# Fitting a minibinder to a ricin B lectin domain

A phenylalanine sits in a surface loop of a ricin B lectin domain-containing protein from the fungus Sistotremastrum, among a mix of nonpolar, polar and charged neighbors. This patch is the target of a helical minibinder of 66 residues.

The target sequence: MPLEEGVYDIKNIVKQKPLLVFSNSDEGTPVAAIDSKGSWQTKFVVKWIAGSRYTITSQALTWNVGANNEKNYPFATRHYFEWAIEEAGNGTYRIHEPYDNSYLYLPEGEGTVRVLKRGATGGDDEKWNFVKEK

The starting binder: MRKTLEERKEQLKRFREEFGDEIAIEILILIGEDKGMTLEELKEIVKDEDEEFKKKAVKQLEAFFN

Modelled complex:
């Protein structure tokens, strides 16, 4: 089922950690994955643009989630950026750059807060639950 | 926006309060790497914290940045 627009926590299915934009981000500050109880920093407006293309924007902080070819991680930015968000089975989705095969994933390592991107592996670490706020 | 040393110290205190010490150190490493901070700059950020935290943080910073 195509992803509906809405406000979501975007949680990795392996580690159950939601994406988070830091409240004091600057341009280029990495987006992290941190389980933060009751945190408004994990709420993202996911807006449908066309096809499988969406924008992802922090609801409270208004930072866009973006990427480029120089960094292997997503970051907070004021620049416009569209992600491809596509079904990955069992109500999960994968998130990738539309012109590159770079998929968001959580690297291995207990305690890590990093979100990285790489070529698709098909693994569960690339799969996300979009947990709708309302 | 650019942050001063004092702003980064305050930011660290907020990370410790919100996420706990282990996660706060991981965030410091993440941001330090992104901003190209030196080990010495990162040590200054933790300097005003309690001794137990400083020991743990410096150990992890040295392991990552050395």
């Amino acid at each position: 089922m195509p992803l509906e627009e809405g406000v979501y926590d975007i949680k990795n299915i392996v580690k159950q950690k939601p994406l988070l934009v830091f409240s004091n981000s600057d341009e280029g500050t990495p987006v992290a994955a941190i389980d933060s109880k009751g945190s408004w920093q994990t709420k993202f407006v996911v807006k449908w643009i066309a096809g499988s293309r969406y924008t992802i924007t922090s609801q409270a902080l208004t930072w866009n989630v973006g990427a480029n070819n120089e960094k292997n991680y997503p970051f907070a930015t004021r620049h416009y950026f569209e992600w491809a968000i596509e079904e990955a089975g069992n109500g999960t989705y994968r998130i990738h750059e539309p012109y590159d095969n770079s998929y968001l994933y959580l690297p291995e390592g207990e305690g890590t807060v990093r979100v990285l991107k790489r070529g698709a592996t098909g693994g569960d670490d690339e799969k996300w639950n979009f947990v709708k706020e309302k | 926006m650019r942050k001063t040393l004092e702003e980064r110290k305050e930011q660290l205190k907020r990370f410790r309060e919100e996420f706990g010490d282990e996660i706060a150190i991981e965030i410091l490493i993440l941001i330090g790497e992104d901003k190209g901070m030196t080990l010495e700059e990162l040590k200054e950020i933790v300097k005003d914290e309690d001794e137990e935290f400083k020991k743990k943080a410096v150990k992890q910073l040295e392991a990552f940045f050395n």

Nothing here is measured in a lab; structures and binding effects alike are computational predictions. Each variant is built on the running best, initially the starting binder, and its mutations carry forward only if it improves on that design.

## 1. I23M+I27M

Both isoleucines lie on the binder's second helix. Ile23 rests against target Ile34 and Val113, and Ile27 against target Phe22 and Ile34. The interaction made by the I23M+I27M variant is predicted to lose a great deal of strength against the running best.

No reliable bound structure emerges. Flexible methionines may fit this patch less well than compact isoleucines, though their effects cannot be separated.

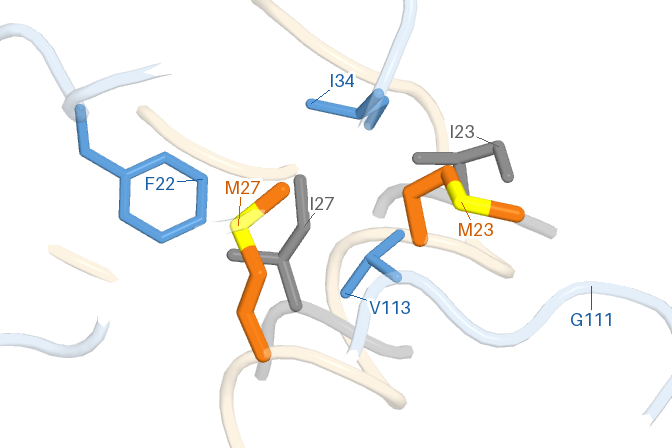
I23M+I27M beside target Phe22, Ile34 and Val113, with old side chains gray, new ones orange and target residues blue. Each close-up shows one of several predicted models, with close polar atoms joined by dashes; the description keeps to bonds found in a majority of the models.

## 2. E18R+I29F+K35D

On the binder's first helix, Glu18 hydrogen-bonds to target Ser36 and Gln41. On the second, Ile29 grazes target Arg114, and Lys35 forms a salt bridge with target Asp26. With E18R+I29F+K35D, the predicted affinity falls sharply.

The binder cannot be placed with confidence. Either charge reversal could hurt, particularly an aspartate facing target Asp26, but so could the bulkier phenylalanine.

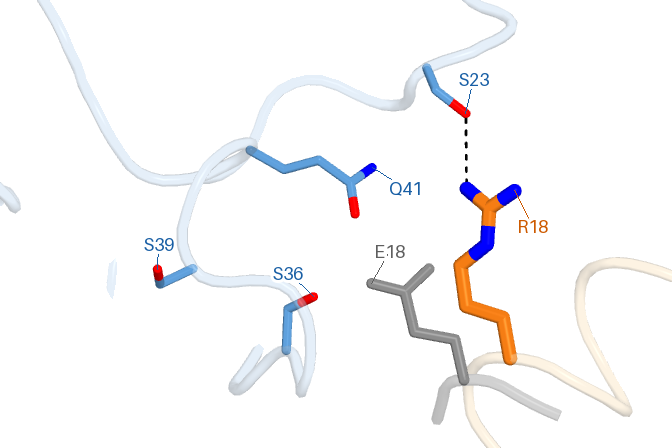
E18R with target Ser23, Ser36, Ser39 and Gln41.

## 3. I27L

Binder Ile27, which meets target Phe22 and Ile34, becomes its isomer leucine. If the binder takes on I27L, its modelled engagement with the target will likely be severely impaired.

There is no dependable complex to inspect. Since both residues are nonpolar and equal in size, shape is the probable cause: isoleucine branches closer to the backbone and fills space differently.

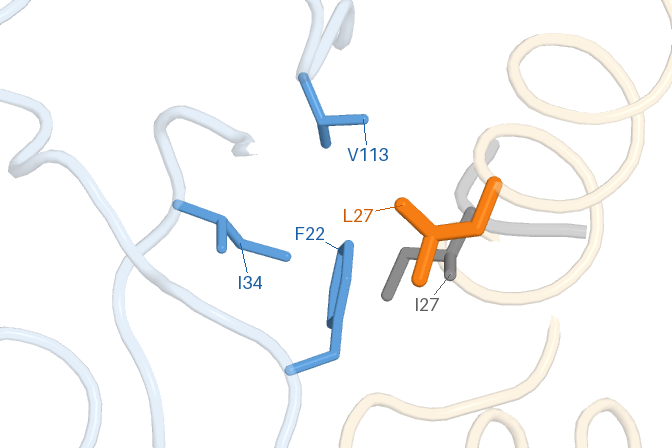
I27L with target Phe22, Ile34 and Val113.

## 4. L30Q

Leu30, on the binder's second helix, nestles among target Pro30, Val113 and Arg114. The computed interaction of the L30Q variant is far weaker than that of the running best.

Its binding position is uncertain. Glutamine probably cannot reproduce leucine's close nonpolar fit, and its amide is costly to bury without hydrogen-bond partners.

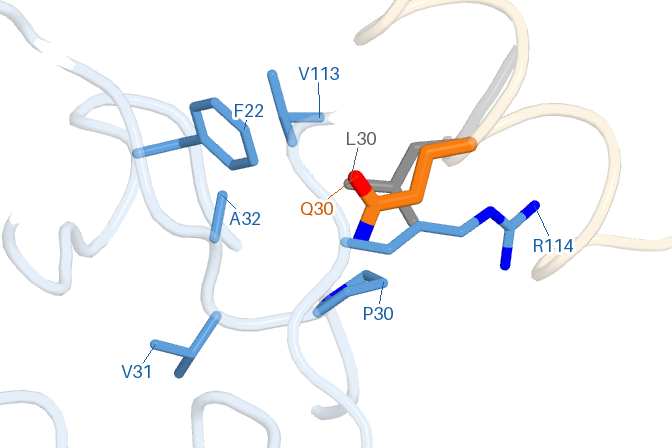
L30Q with target Phe22, Pro30, Val113 and Arg114.

## 5. F15W+I23T+L30R

Phe15, on the binder's first helix, leans on target Phe22. Binder Ile23 covers target Ile34 and Val113, while binder Leu30 meets target Pro30, Val113 and Arg114. With F15W+I23T+L30R, the expected affinity drops steeply.

No convincing complex appears. Enlarging one nonpolar contact and making two others polar plausibly disrupts the whole face, so no single mutation takes the blame.

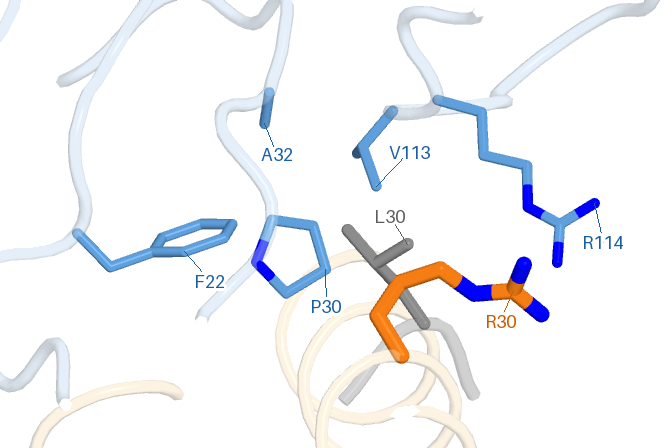
L30R with target Phe22, Pro30, Val113 and Arg114.

## 6. D34W

Asp34, late in the binder's second helix, touches target Pro30, forms a salt bridge with target Lys71 and hydrogen-bonds to target Tyr73. If the binder takes on D34W, its engagement is predicted to be roughly preserved, and the mutation is not kept.

The tryptophan lies across target Gly28, Thr29 and Pro30 and hydrogen-bonds to the Gly28 backbone, while binder Gln11 loses its packing against target Asn24. The new contacts seem to offset the lost ones.

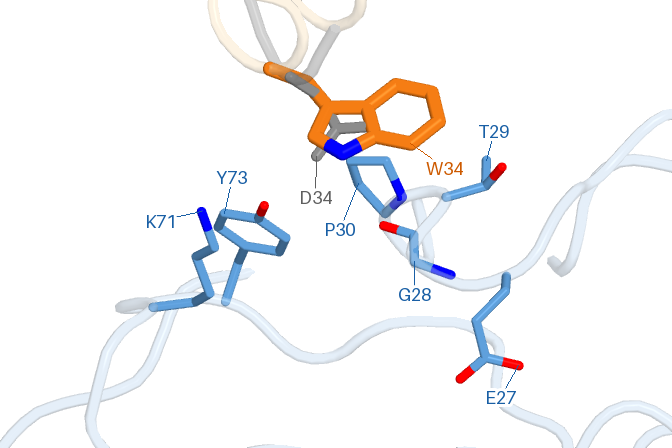
D34W with target Gly28, Thr29, Pro30, Lys71 and Tyr73.

## 7. F15L+F64V

Binder Phe15 sits against target Phe22, and Phe64, on the binder's fourth helix, only brushes target Arg114. The interaction made by the F15L+F64V variant loses predicted strength against the running best.

Leucine still reaches target Phe22, but valine has no lasting target contact, and binder Glu26 and Leu30 both lose touch with target Val113. One or both smaller side chains may alter how the helices settle.

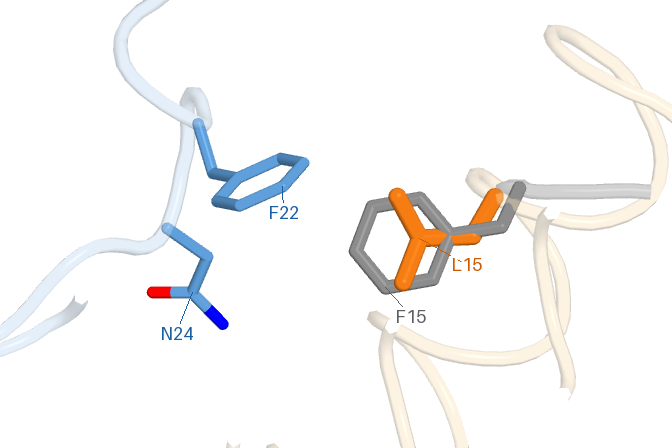
F15L with target Phe22 and Asn24.

## 8. K35N+F53Y

Binder Lys35 pairs with target Asp26, whereas Phe53, on the binder's fourth helix, has no consistent target partner. With K35N+F53Y, the computed affinity falls a long way.

The resulting complex is too uncertain to read. Neutral asparagine cannot keep the salt bridge, a plausible cost, although tyrosine might also disturb the binder's own fold.

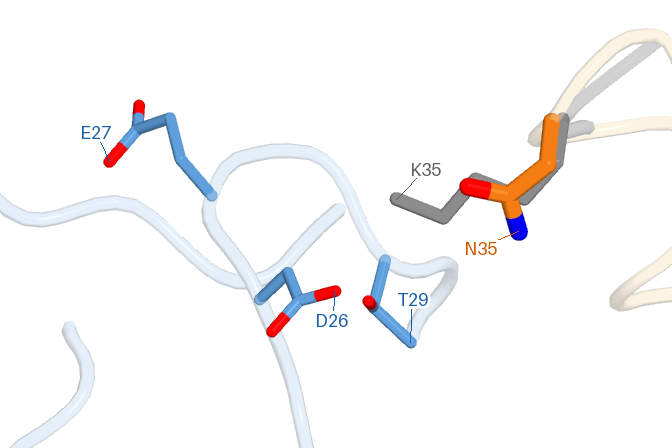
K35N, laid onto the earlier design's pose, with target Asp26, Glu27 and Thr29.

## 9. M1R+R16K+F19Y

Met1, in the binder's opening loop, skims target Asp26. On the first helix, Arg16 has no stable target contact, while Phe19 lies against target Leu20, Ile34 and Ser36. If the binder takes on M1R+R16K+F19Y, its engagement is expected to be impaired.

The binder shifts, bringing tyrosine against target Phe22, Pro30 and Val113, and contacts with target Asn24, Gln41 and Ile34 are lost. Neither new basic residue holds the target. The added hydroxyl may suit the original niche poorly, but it is not tested alone.

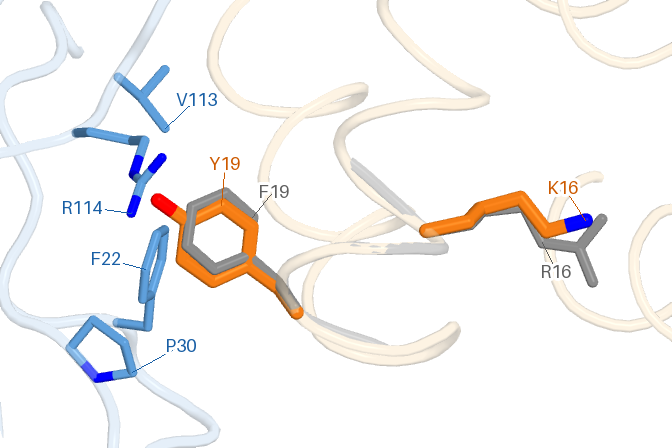
F19Y+R16K, with the old binder laid onto the new pose, beside target Phe22, Pro30, Val113 and Arg114.

## 10. M1Y+F19K

Binder Met1 lightly touches target Asp26, and binder Phe19 covers target Leu20, Ile34 and Ser36. The modelled interaction of the M1Y+F19K variant loses much of its strength against the running best.

No trustworthy arrangement is found. Putting a charged lysine in place of a ring on mostly nonpolar surface seems the likelier of the two causes.

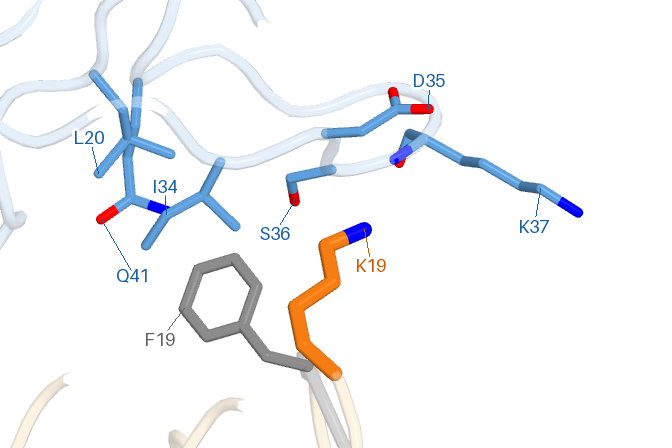
F19K, laid onto the earlier design's pose, with target Leu20, Ile34, Ser36 and Lys37.

## 11. F64Q

Binder Phe64 makes only glancing contact with target Arg114. With F64Q, the predicted affinity rises greatly, and this variant becomes the running best.

The glutamine makes no persistent contact with the target, so the contacts do not explain the gain.

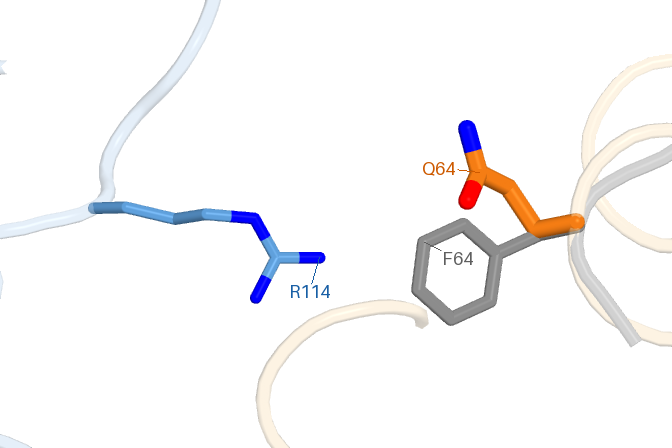
F64Q with target Arg114.

## 12. E18K+I27L

In the running best, binder Glu18 hydrogen-bonds to target Gln41, and binder Ile27 presses on target Phe22 and Ile34. If the binder takes on E18K+I27L, its computed engagement will likely be badly impaired.

The binder finds no well-defined position. I27L alone has a similar effect in variant 3, so this says little about the charge reversal.

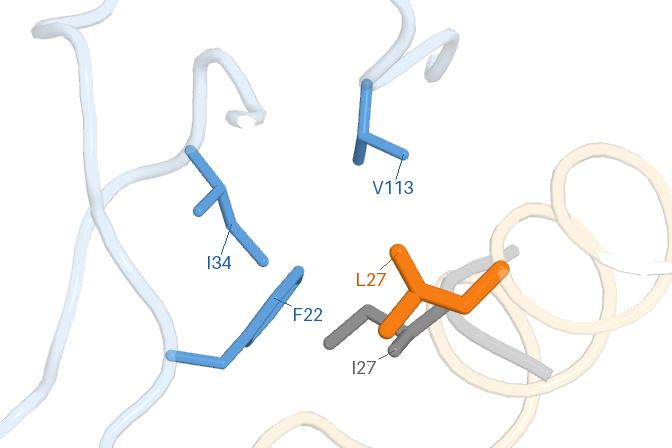
I27L beside target Phe22, Ile34 and Val113.

## 13. Q11D+K55E

Gln11, on the binder's first helix, touches and hydrogen-bonds to target Asn24. Lys55, on the fourth, has no regular target contact. The interaction made by the Q11D+K55E variant gains predicted strength over the running best, and both mutations carry forward.

Aspartate keeps both contacts with target Asn24, which binder Phe15 now reaches too, while binder Lys3 loses its salt bridge to target Asp26. The shorter side chain may let the helix sit closer, though K55E could also contribute.

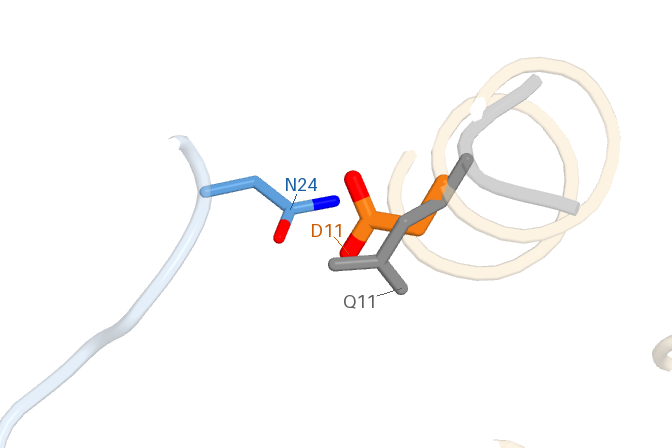
Q11D with target Asn24.

## 14. Q64F

Binder Gln64, which has no lasting hold on the target, returns to phenylalanine. With Q64F, the expected affinity stays about where it was, so glutamine remains.

The ring again brushes target Arg114. Reversing F64Q does not undo the large gain of variant 11, which may therefore depend on the surrounding sequence or partly reflect variability in the predictions.

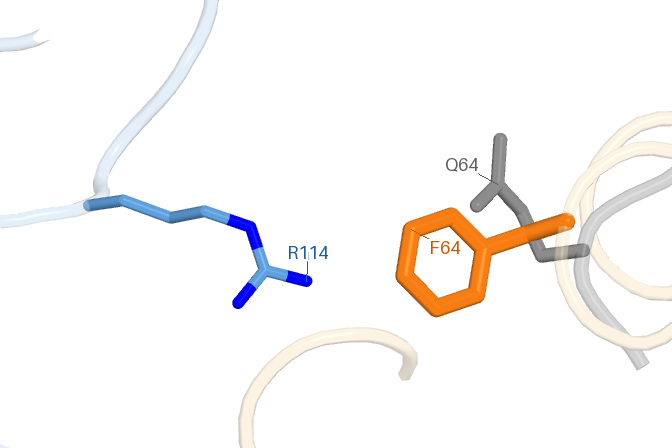
Q64F with target Arg114.

## 15. L30I

Binder Leu30, lodged against target Pro30, Val113 and Arg114, becomes its isomer isoleucine. If the binder takes on L30I, its engagement is predicted to be greatly impaired.

Isoleucine keeps target Pro30 and Arg114 but misses Val113. New contacts from binder Glu18 to target Ser36, and from binder Glu26 to target Thr112 and the Val113 backbone, do not compensate. Leucine's branch, farther from the backbone, apparently gives the reach this spot needs.

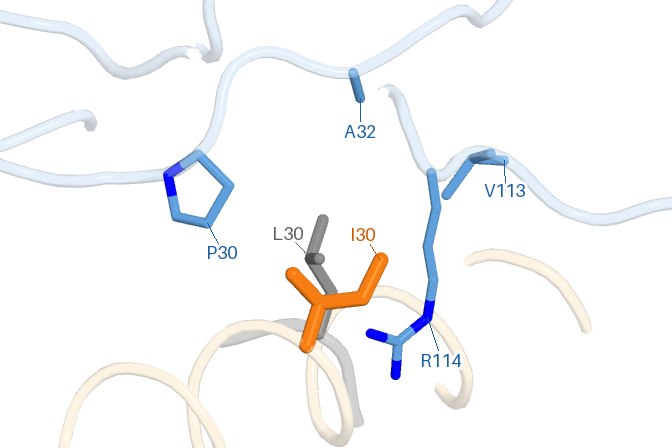
L30I with target Pro30, Ala32, Val113 and Arg114.

## 16. E33F

Glu33, on the binder's second helix, forms a salt bridge with target Arg114. The computed interaction of the E33F variant loses strength against the running best.

The ring lies against the arginine, and binder Leu30 gains contact with target Phe22. However, binder Asp11 loses its packing against target Asn24, and binder Lys35 its salt bridge to target Asp26. Extra nonpolar contact seems a poor trade for the charge pairing.

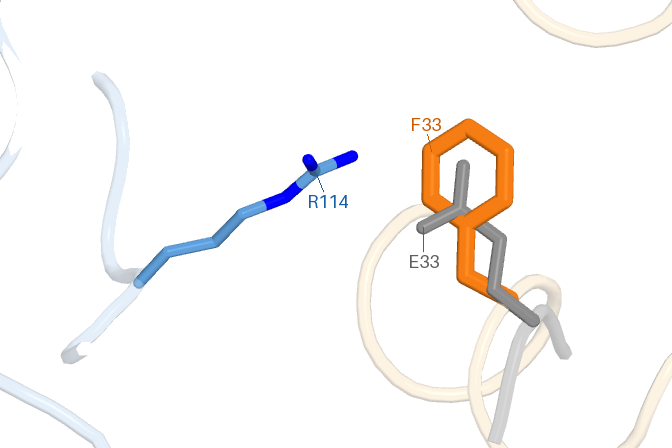
E33F with target Arg114.

## 17. M1T+F15D+D34S

Binder Met1 grazes target Asp26, and binder Phe15 meets target Phe22 and Asn24. Binder Asp34 touches target Pro30 and Tyr73, with polar bonds to target Lys71 and Tyr73. With M1T+F15D+D34S, the modelled affinity falls.

Threonine still grazes target Asp26, aspartate hydrogen-bonds to target Asn24 but leaves Phe22, and serine keeps only target Pro30. Binder Lys3 and Lys35 gain contacts with target Asp26 and Glu27, respectively. Losing the aromatic contact is a plausible cause, though it is not isolated.

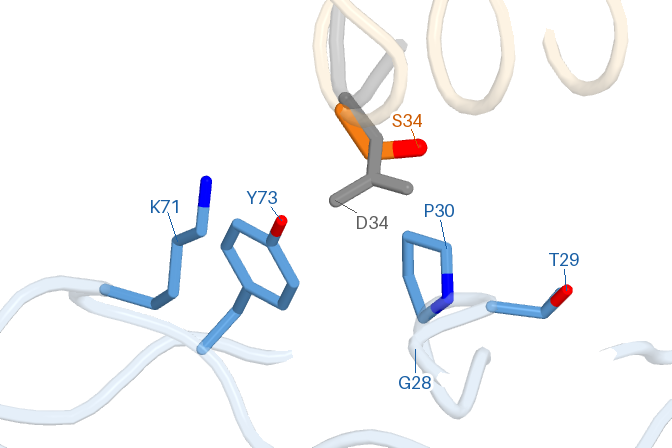
D34S with target Gly28, Thr29, Pro30, Lys71 and Tyr73.

## 18. E33D+D34A+M37L

Binder Glu33 pairs with target Arg114, and binder Asp34 engages target Pro30, Lys71 and Tyr73. Met37, in a binder loop, has no stable target partner. If the binder takes on E33D+D34A+M37L, its engagement is predicted to be enhanced, and all three mutations are kept.

The shorter aspartate preserves the salt bridge to target Arg114. Alanine gives up the polar bonds but still rests on target Pro30 and Tyr73, and leucine makes no regular target contact. Binder Lys35 gains a hydrogen bond to the backbone of target Glu27. Smaller side chains may seat this end of the helix better, but the credit belongs to the set.

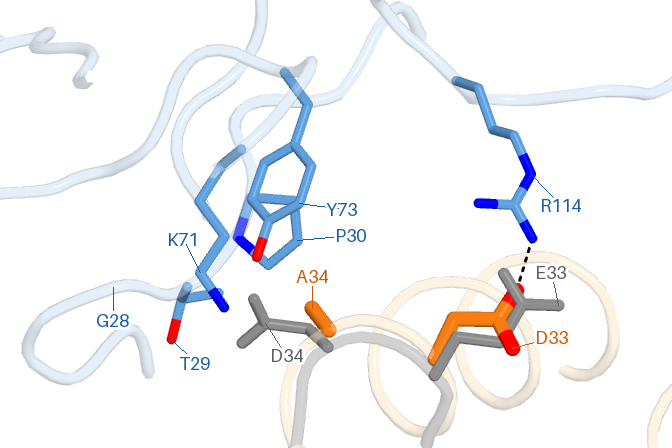
D34A+E33D with target Pro30, Lys71, Tyr73 and Arg114.

## The best design

Variant 18 is the overall best, carrying Q11D+E33D+D34A+M37L+K55E+F64Q. It is predicted to bind far better than the start, with a confidently modelled interface.

Its sequence: MRKTLEERKEDLKRFREEFGDEIAIEILILIGDAKGLTLEELKEIVKDEDEEFKEKAVKQLEAQFN

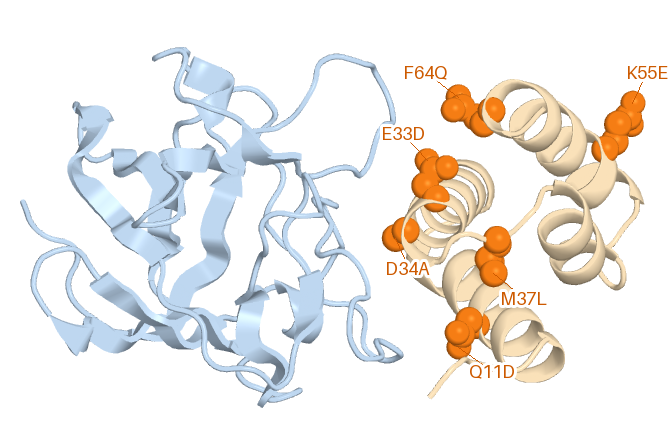
The whole final complex, with the target pale blue, the binder pale orange and side chains that differ from the start as orange spheres.

## What this target wants

The predictions favor a precisely shaped nonpolar center. Binder Phe15 and Phe19 cover target Phe22 and its neighbors, binder Ile23 and Ile27 meet target Ile34, and binder Leu30 spans target Pro30, Val113 and Arg114. The evidence is cleanest for isoleucine at 27 and leucine at 30, where even an isomer causes a large predicted loss. The other three change only alongside other mutations.

Around that center, the predictions favor complementary polar groups: an acid at binder position 33 for target Arg114 and, less directly tested, lysine at 35 for target Asp26, aspartate at 11 for target Asn24 and glutamate at 18 for target Gln41. Binder position 34 is permissive, accommodating aspartate, tryptophan or, in combination, alanine.

The changes to avoid, on these predictions, are polar or charged residues in the center, altered branching at binder positions 27 and 30, and removal of the charges facing target Asp26 and Arg114.